Fitting a small helical binder to a DUF1016 domain

How can a small protein cover a patch of hydrophobic side chains while accommodating the charged and polar groups around it? That is the problem posed by this largely helical site on the DUF1016 N-terminal domain-containing protein of Parabacteroides leei. All structures here are computed, and each change in binding is a model's estimate of interface quality, not a measurement.

Target sequence: MEININNNQYQTQFDEIKSIIDNRRKRAYKAINNEIILSNWEIGRYVSDKIKSAKWGSKVIDMLVVYLKQTIPGIRGYEKRSIERMVRFYNEYSSVEFASAIPTQIKEQAIASDCLTQFEEEHIVLALLIQISWSAHLEIMSGCTTADWLER

Starting binder, 64 residues: MSLYEEFKEIIKKYDIKSAGDLEELFQEAFEKVFGKGYKAFKMVIKLMVEYIKENNLPKYVINQ

Computed backbone of the complex, before any changes:
């Protein structure tokens, strides 16, 4: 009796298992990135609101960093610069200047009820932003290169 | 051709029937402006928001 263990008899079945593994791993990586982006957005929003309302002076972020280190053992990635980048990230996509650059055609279709849909628009923006890694967002915010197609 | 006009050409290639389709469209638009500056990236985000709203596609935005 001959048993063909190594090749073609089971290839399609093994490919199916490989597909399951690949798909679930990709979903897990995406979910982790989603949570990173959303966490940084929410922290950025909270801190931004406190700064804009003058409830936080210049040293409160420093106090926050110390607090987090004391209350969450082993925490990493929440130094002052990291928190400031989160604030900047939130401000860049929540600013009036960003919203006002929407093409006139969209504004012309807007009704008074579209002020009530601002929350829905933020949700759409976030859904797009989570498709880009945090490190990529950091590169984009640093102002890397000038586009050739913009020169004409 | 303006970025707006380039974006309009890109969307002609897509028939959005899933979140995956919308993700592919966004990735192609993002690739066109990658390395071209923060202003261009922000404009792609704004154009995507306009497209999603105008074509009643928010149902494809939430699942991922």
């Amino acid at each position: 009796m001959e048993i063909n263990i190594n090749n073609n008899q089971y290839q399609t079945q093994f490919d199916e298992i490989k597909s399951i593994i690949d798909n679930r791993r990709k979903r897990a990586y995406k979910a982790i990135n989603n949570e990173i982006i959303l966490s940084n957005w929410e922290i950025g929003r909270y801190v931004s609101d406190k700064i804009k309302s003058a409830k936080w002076g210049s040293k409160v972020i420093d106090m926050l960093v110390v607090y987090l280190k004391q209350t969450i053992p082993g925490i990493r990635g929440y130094e002052k610069r990291s928190i400031e980048r989160m604030v900047r990230f939130y401000n860049e996509y929540s600013s009036v200047e960003f919203a006002s650059a929407i093409p006139t055609q969209i504004k012309e279709q807007a009704i008074a009820s579209d002020c009530l849909t601002q929350f829905e628009e933020e949700h759409i923006v976030l859904a797009l932003l989570i498709q880009i890694s945090w490190s990529a967002h950091l590169e984009i915010m640093s102002g890397c290169t000038t586009a050739d197609w913009l020169e004409r | 051709m303006s970025l707006y006009e380039e974006f309009k050409e890109i969307i002609k290639k897509y028939d959005i029937k899933s979140a995956g389709d919308l993700e592919e469209l966004f990735q192609e638009a993002f690739e066109k402006v990658f390395g071209k500056g923060y202003k261009a990236f922000k404009m792609v985000i704004k154009l995507m928001v306009e497209y999603i709203k105008e074509n009643n596609l928010p149902k494809y935005v939430i699942n991922q």

Mutations always refer to the binder. Each design is made from and compared with the template, the best binder so far.

Design 1 is E23S+Q64D. In helix 2, E23 rests against the target's Q131, while the terminal Q64 hydrogen-bonds to the target's K30. Does this variant hold the target more tightly?

Result: Seemingly not; its predicted grip stays similar. The binder shifts, S23 hydrogen-bonds to Q131, binder F34 meets target T146, and D64 has no steady partner. Gains and losses may cancel.

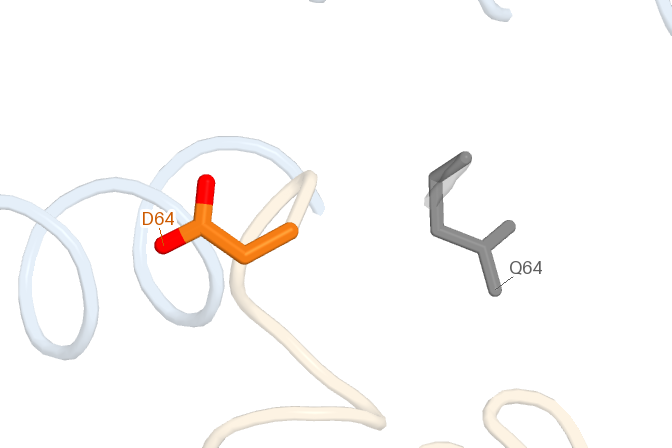
Q64D, with the old binder overlaid on the new pose, old side chain gray and new orange; target residues, blue in close-ups, are too distant to appear. Each close-up shows one of several predicted models, with close polar atoms joined by dashes; a bond that most other predictions lack is treated as absent in the text.

Design 2 is E23D+Q27L. E23 contacts the target's Q131, and Q27, also in helix 2, grazes Q131 and I132. How does this pair rate for binding?

Result: Neutral, most likely, in the model. D23 only brushes Q131, and L27 stays as peripheral as glutamine was, probably too exposed to bury much surface.

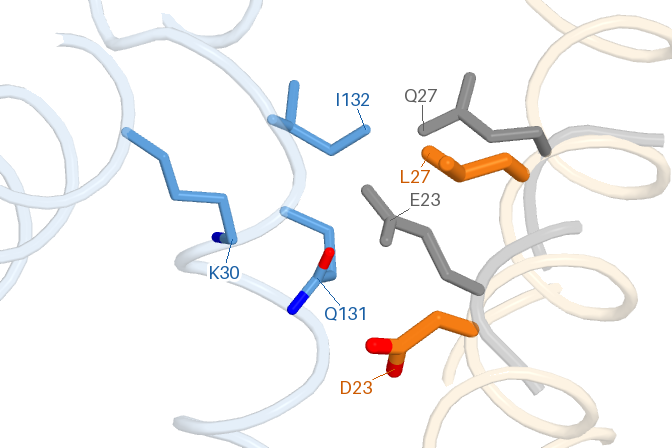
E23D+Q27L with target K30, Q131 and I132.

Design 3 is F41N+V49F, both in helix 3. F41 sits among the target's Y93, L129, H137 and I140, and V49 touches its I124. Is binding unchanged?

Result: No, predicted binding falls steeply, and the model cannot place the binder reliably. Asparagine may suit the hydrophobic pocket poorly, or phenylalanine may crowd I124; the pair does not separate these.

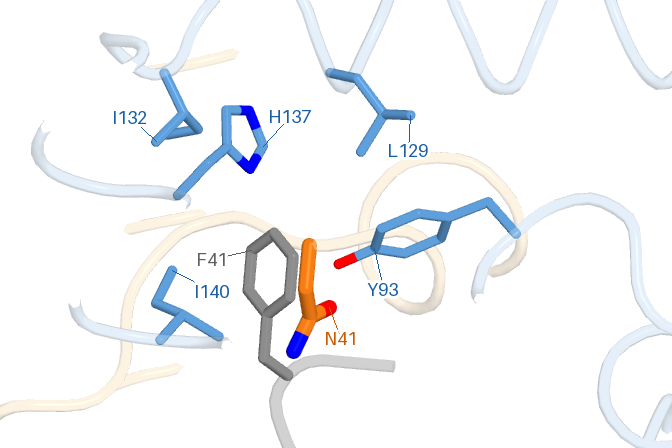
F41N overlaid on the template's pose, with target Y93, L129, I132, H137 and I140.

Design 4 is E23I+K46L. E23 lies against the target's Q131, and K46, in helix 3, against its F98. Does this raise, lower or preserve binding?

Result: It lowers predicted binding sharply. I23 touches target L128 and Q131, and L46 keeps F98, but the binder moves and its F41 loses target L129. Added hydrophobic surface may favor a poorer seating.

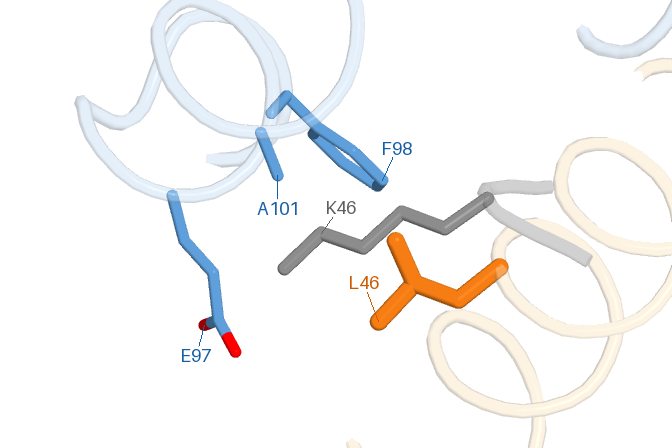
K46L with target E97, F98 and A101.

Design 5 is I52F. I52, in helix 3, leans on the target's I124. Does the mutation improve complementarity?

Result: No, modelled binding is far worse, with no dependable pose. The rigid ring is probably too bulky for the space isoleucine fills.

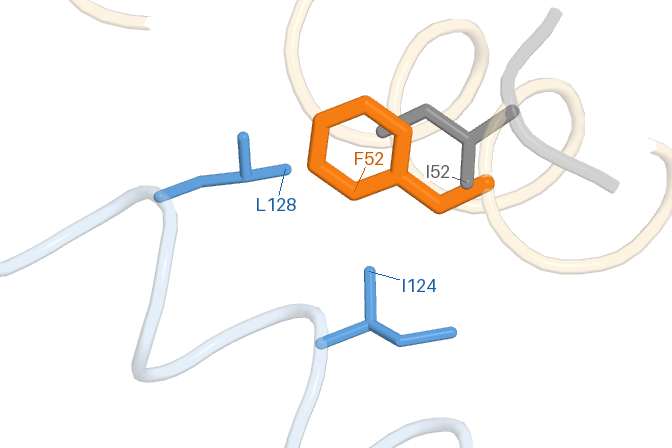
I52F with target I124 and L128.

Design 6 is F26I+F41M. F26, in helix 2, covers the target's L128, Q131 and I132, while F41 fills the pocket of Y93, L129, H137 and I140. Is the hold tighter?

Result: Seemingly not; the computed grip is about the same. I26 keeps L128 and Q131, and M41 keeps Y93 and I140. Binder F30 leaves I140 for L128 and Q131, and binder I45 reaches Y93. Neighbors apparently compensate when both replacements stay hydrophobic.

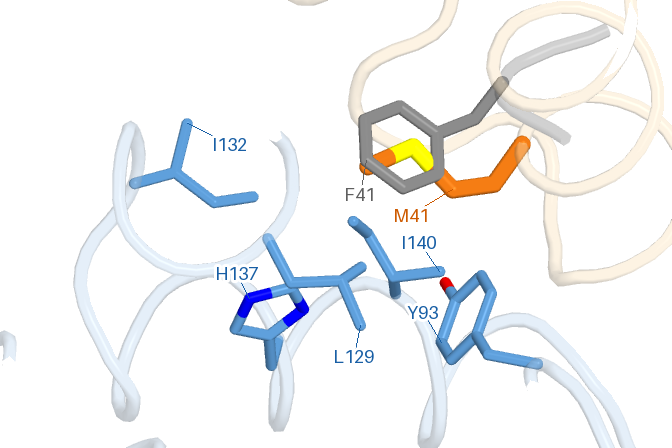
F41M with target Y93, L129, I132, H137 and I140.

Design 7 is L3N. L3, in helix 1, has no lasting contact with the target. How does this mutation rate?

Result: Harmful, most likely; predicted binding is plainly worse. N3 makes no steady contact either. Binder V49 gains target V125, but F26 loses target L128 and F41 loses target L129. The effect looks indirect, perhaps through packing between the binder's helices.

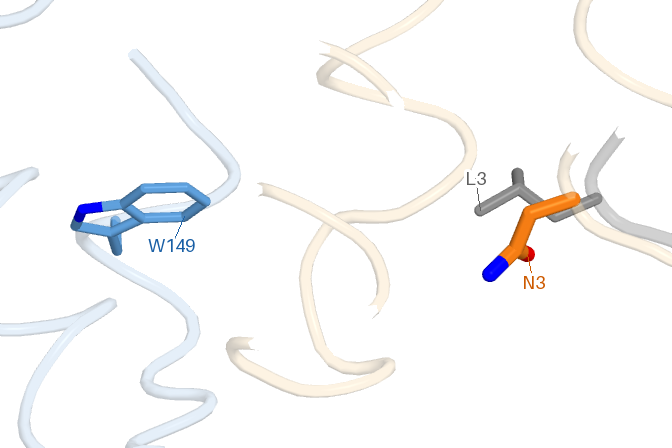
L3N with target W149.

Design 8 is F41P, replacing the ring held by the target's Y93, L129, H137 and I140. Does binding stay the same?

Result: No, it drops greatly in the prediction, and no reliable pose emerges. Proline lacks the reach of phenylalanine or methionine, and with no backbone NH it may also distort helix 3.

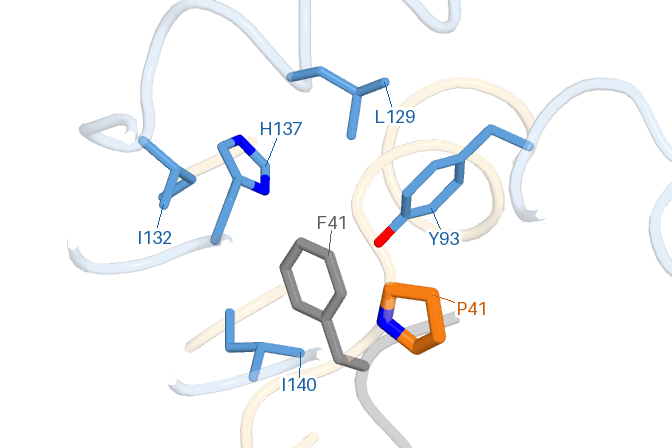
F41P overlaid on the template's pose, with target Y93, L129, I132, H137 and I140.

Design 9 is I62M. I62 lies in the binder's tail, without a steady target partner. Is binding raised, lowered or preserved?

Result: Preserved, by the model's estimate. M62 reaches the target's H123, but a contact from a presumably mobile tail seems worth little.

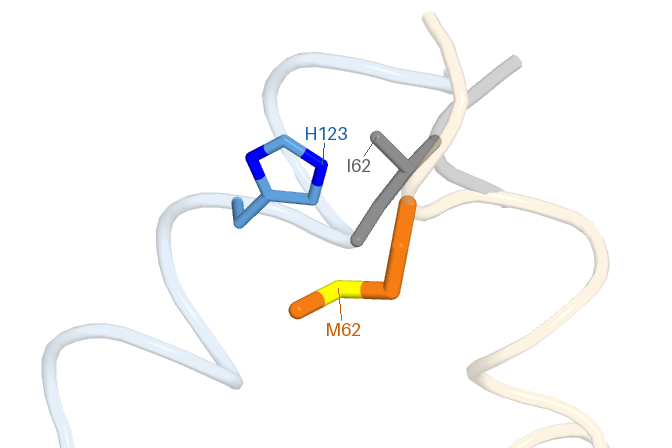
I62M, with the old binder overlaid on the new pose, beside target H123.

Design 10 is I45T+E50K, both in helix 3. I45 nestles against the target's F98, V125 and L128, while E50 has no steady partner. Does complementarity improve?

Result: No, predicted binding worsens. The binder shifts, T45 only skims L128, K50 grazes target I106, and binder Q27 hydrogen-bonds to the backbone of target Q131. Lost hydrophobic packing at 45 is a plausible cause, though E50K may contribute.

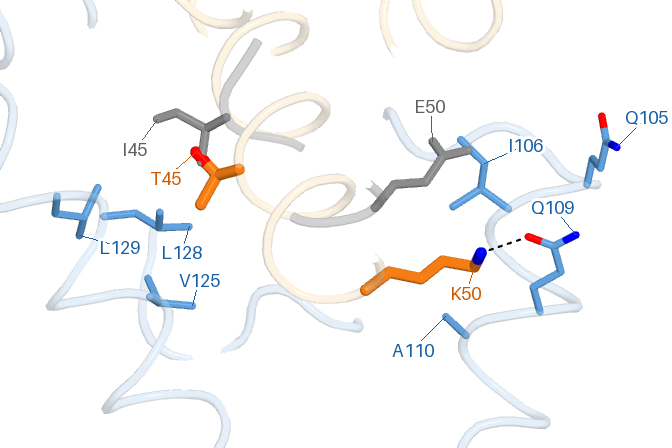
I45T+E50K with target Q105, I106, Q109, A110, V125, L128 and L129.

Design 11 is L3M+M48E. L3 makes no steady target contact, and M48, in helix 3, rests on the target's L128. Does this variant grip more tightly?

Result: Seemingly not; its modelled grip loosens greatly. M3 stays off the target and E48 still meets L128, but the pose moves and binder F41 loses target L129. A carboxylate against leucine is probably costly, although position 3 has proved sensitive too.

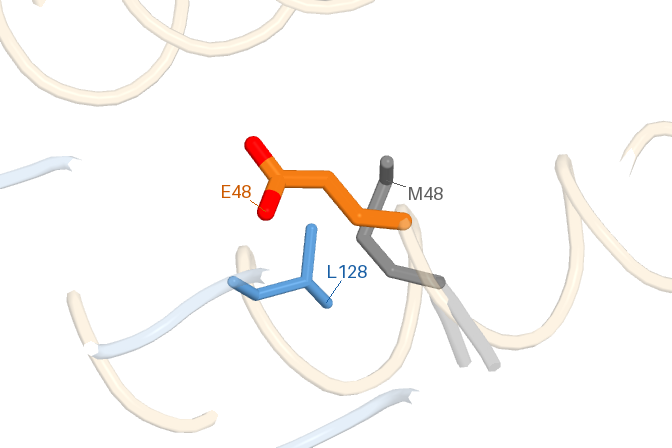
M48E with target L128.

Design 12 is F30L+P58E. F30, in helix 2, contacts the target's I132 and I140, while P58, in helix 4, has no steady partner. How does the pair rate?

Result: Beneficial, most likely; predicted binding is plainly better. L30 lies against target L150, and E58 brushes target I124. The smaller leucine may ease the fit, or removing proline may relax helix 4, but neither is tried alone. Both mutations enter the template.

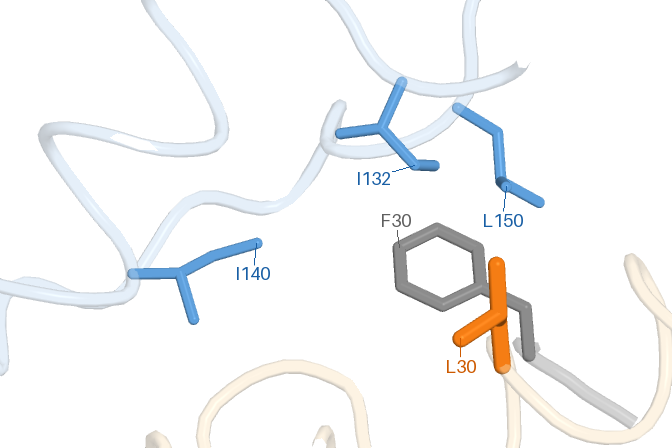
F30L with target I132, I140 and L150.

Design 13 is F26R+K53V. In the new template, F26 touches the target's L128 and Q131. K53, in helix 3, lies along the target's I124 and E121, forming a salt bridge with the latter. Is binding unchanged?

Result: No, computed binding goes far down. R26 hydrogen-bonds to Q131 but gives up L128, V53 meets target L116, and binder E31 gains target L150. Losing the leucine contact, the salt bridge or both could explain it.

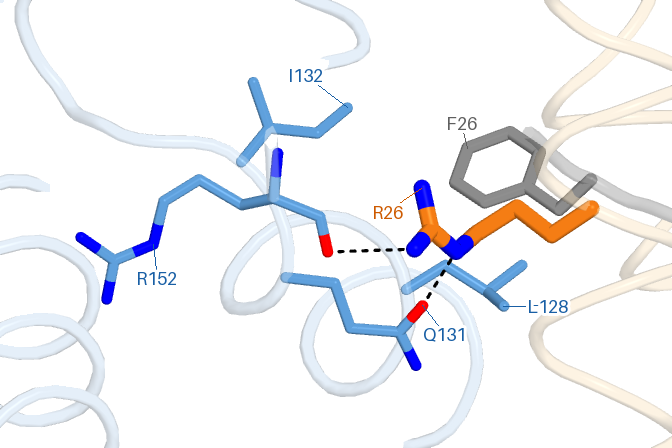
F26R with target L128, Q131, I132 and R152.

Design 14 is E50V+K53W. E50 now grazes the target's P103, and K53 pairs with its E121 beside I124. Does this raise, lower or preserve binding?

Result: It lowers predicted binding greatly. The binder shifts, putting V50 on target I106 and W53 on A110, C115 and L116. These hydrophobic contacts apparently cannot replace the salt bridge, though K53 is never changed alone.

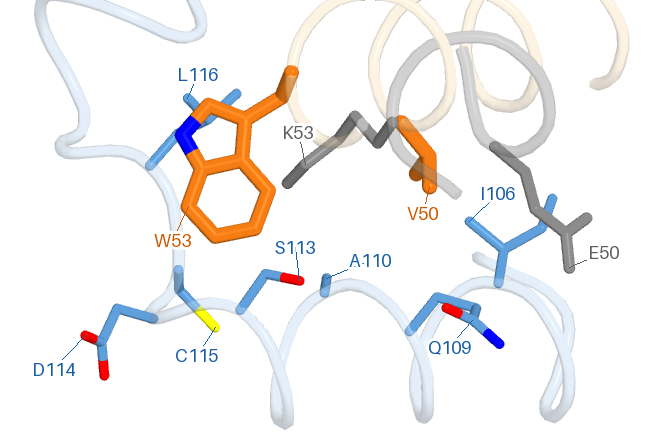
E50V+K53W with target I106, Q109, A110, S113, D114, C115 and L116.

Design 15 is Y38L. Y38, in helix 3, contacts the target's E92, Y93, I140 and M141. Does complementarity improve?

Result: Yes, modelled binding plainly improves. L38 keeps E92 and I140 and makes a backbone-to-backbone hydrogen bond with I140. Binder K42 gains a hydrogen bond to the backbone of E92, and binder I45 gains target V125. The compact, uncharged leucine probably lets the helix settle closer. Y38L joins the template.

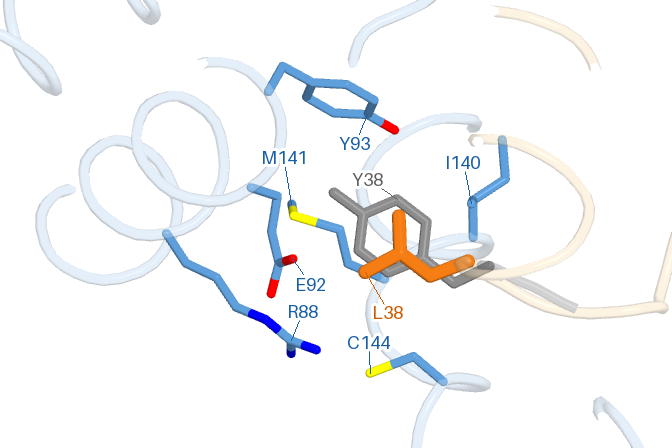
Y38L with target R88, E92, Y93, I140, M141 and C144.

Design 16 is L38R+I45F. L38 sits against the target's E92 and I140, and I45 against its F98, V125 and L128. Is the hold tighter?

Result: Seemingly not; the predicted grip is far looser. R38 touches I140 and hydrogen-bonds to the backbone of target M141, but lies near the like-charged target R88. F45 adds target Y93 and L129. Despite gains elsewhere, binder F41 loses L129 and H137, and K42 loses its backbone bond to E92. Repulsion, crowding or both may be responsible.

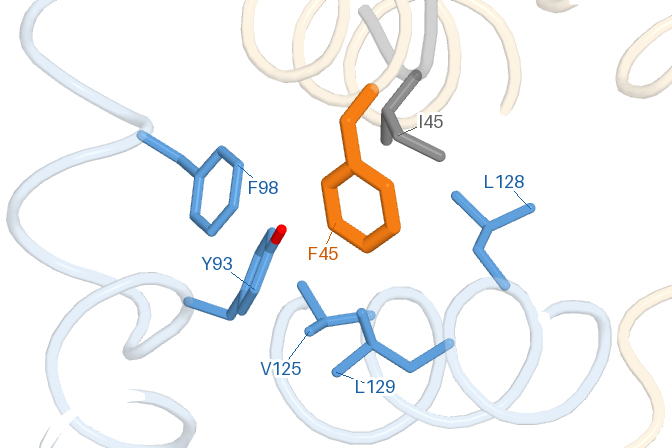
I45F with target Y93, F98, V125, L128 and L129.

The best binder overall is design 15, carrying F30L+Y38L+P58E. It is predicted to bind far better than the start, with a confidently modelled interface in which L30 rests on target I132.

Final sequence: MSLYEEFKEIIKKYDIKSAGDLEELFQEALEKVFGKGLKAFKMVIKLMVEYIKENNLEKYVINQ

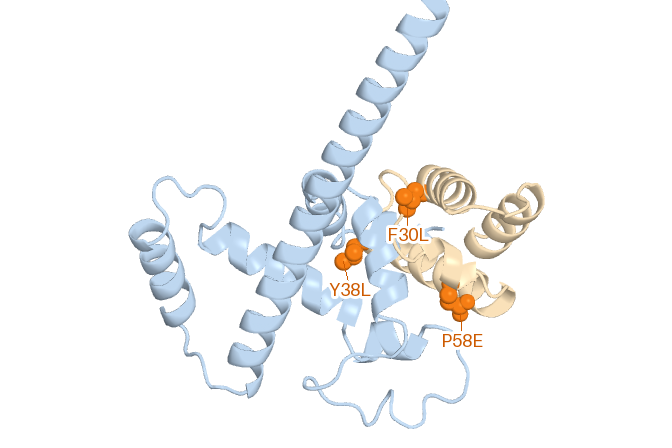
The final complex, target pale blue and binder pale orange, with side chains that differ from the start as orange spheres.

The predictions favor an interface carried by helix 3. Position 41 suits a large hydrophobic side chain in the pocket of target Y93, L129, H137 and I140: phenylalanine, or methionine at least alongside F26I. Leucine is preferred to tyrosine at 38. Binder I45, M48, V49 and I52 cover the target's F98, I124, V125 and L128 with moderately sized nonpolar groups, supported from helix 2 by a hydrophobic residue at 26 and by L30, whose benefit is seen only with P58E. At the edges, the best design keeps K42 and K53 paired with target E92 and E121, and K46 against F98.

The predictions argue against proline at 41, phenylalanine at 52 and asparagine at 3. Less certainly, since these come from paired mutations, they disfavor polar groups on the hydrophobic face, extra bulk at 45 or 49, positive charge near target R88, and exchanging the edge lysines for hydrophobic residues.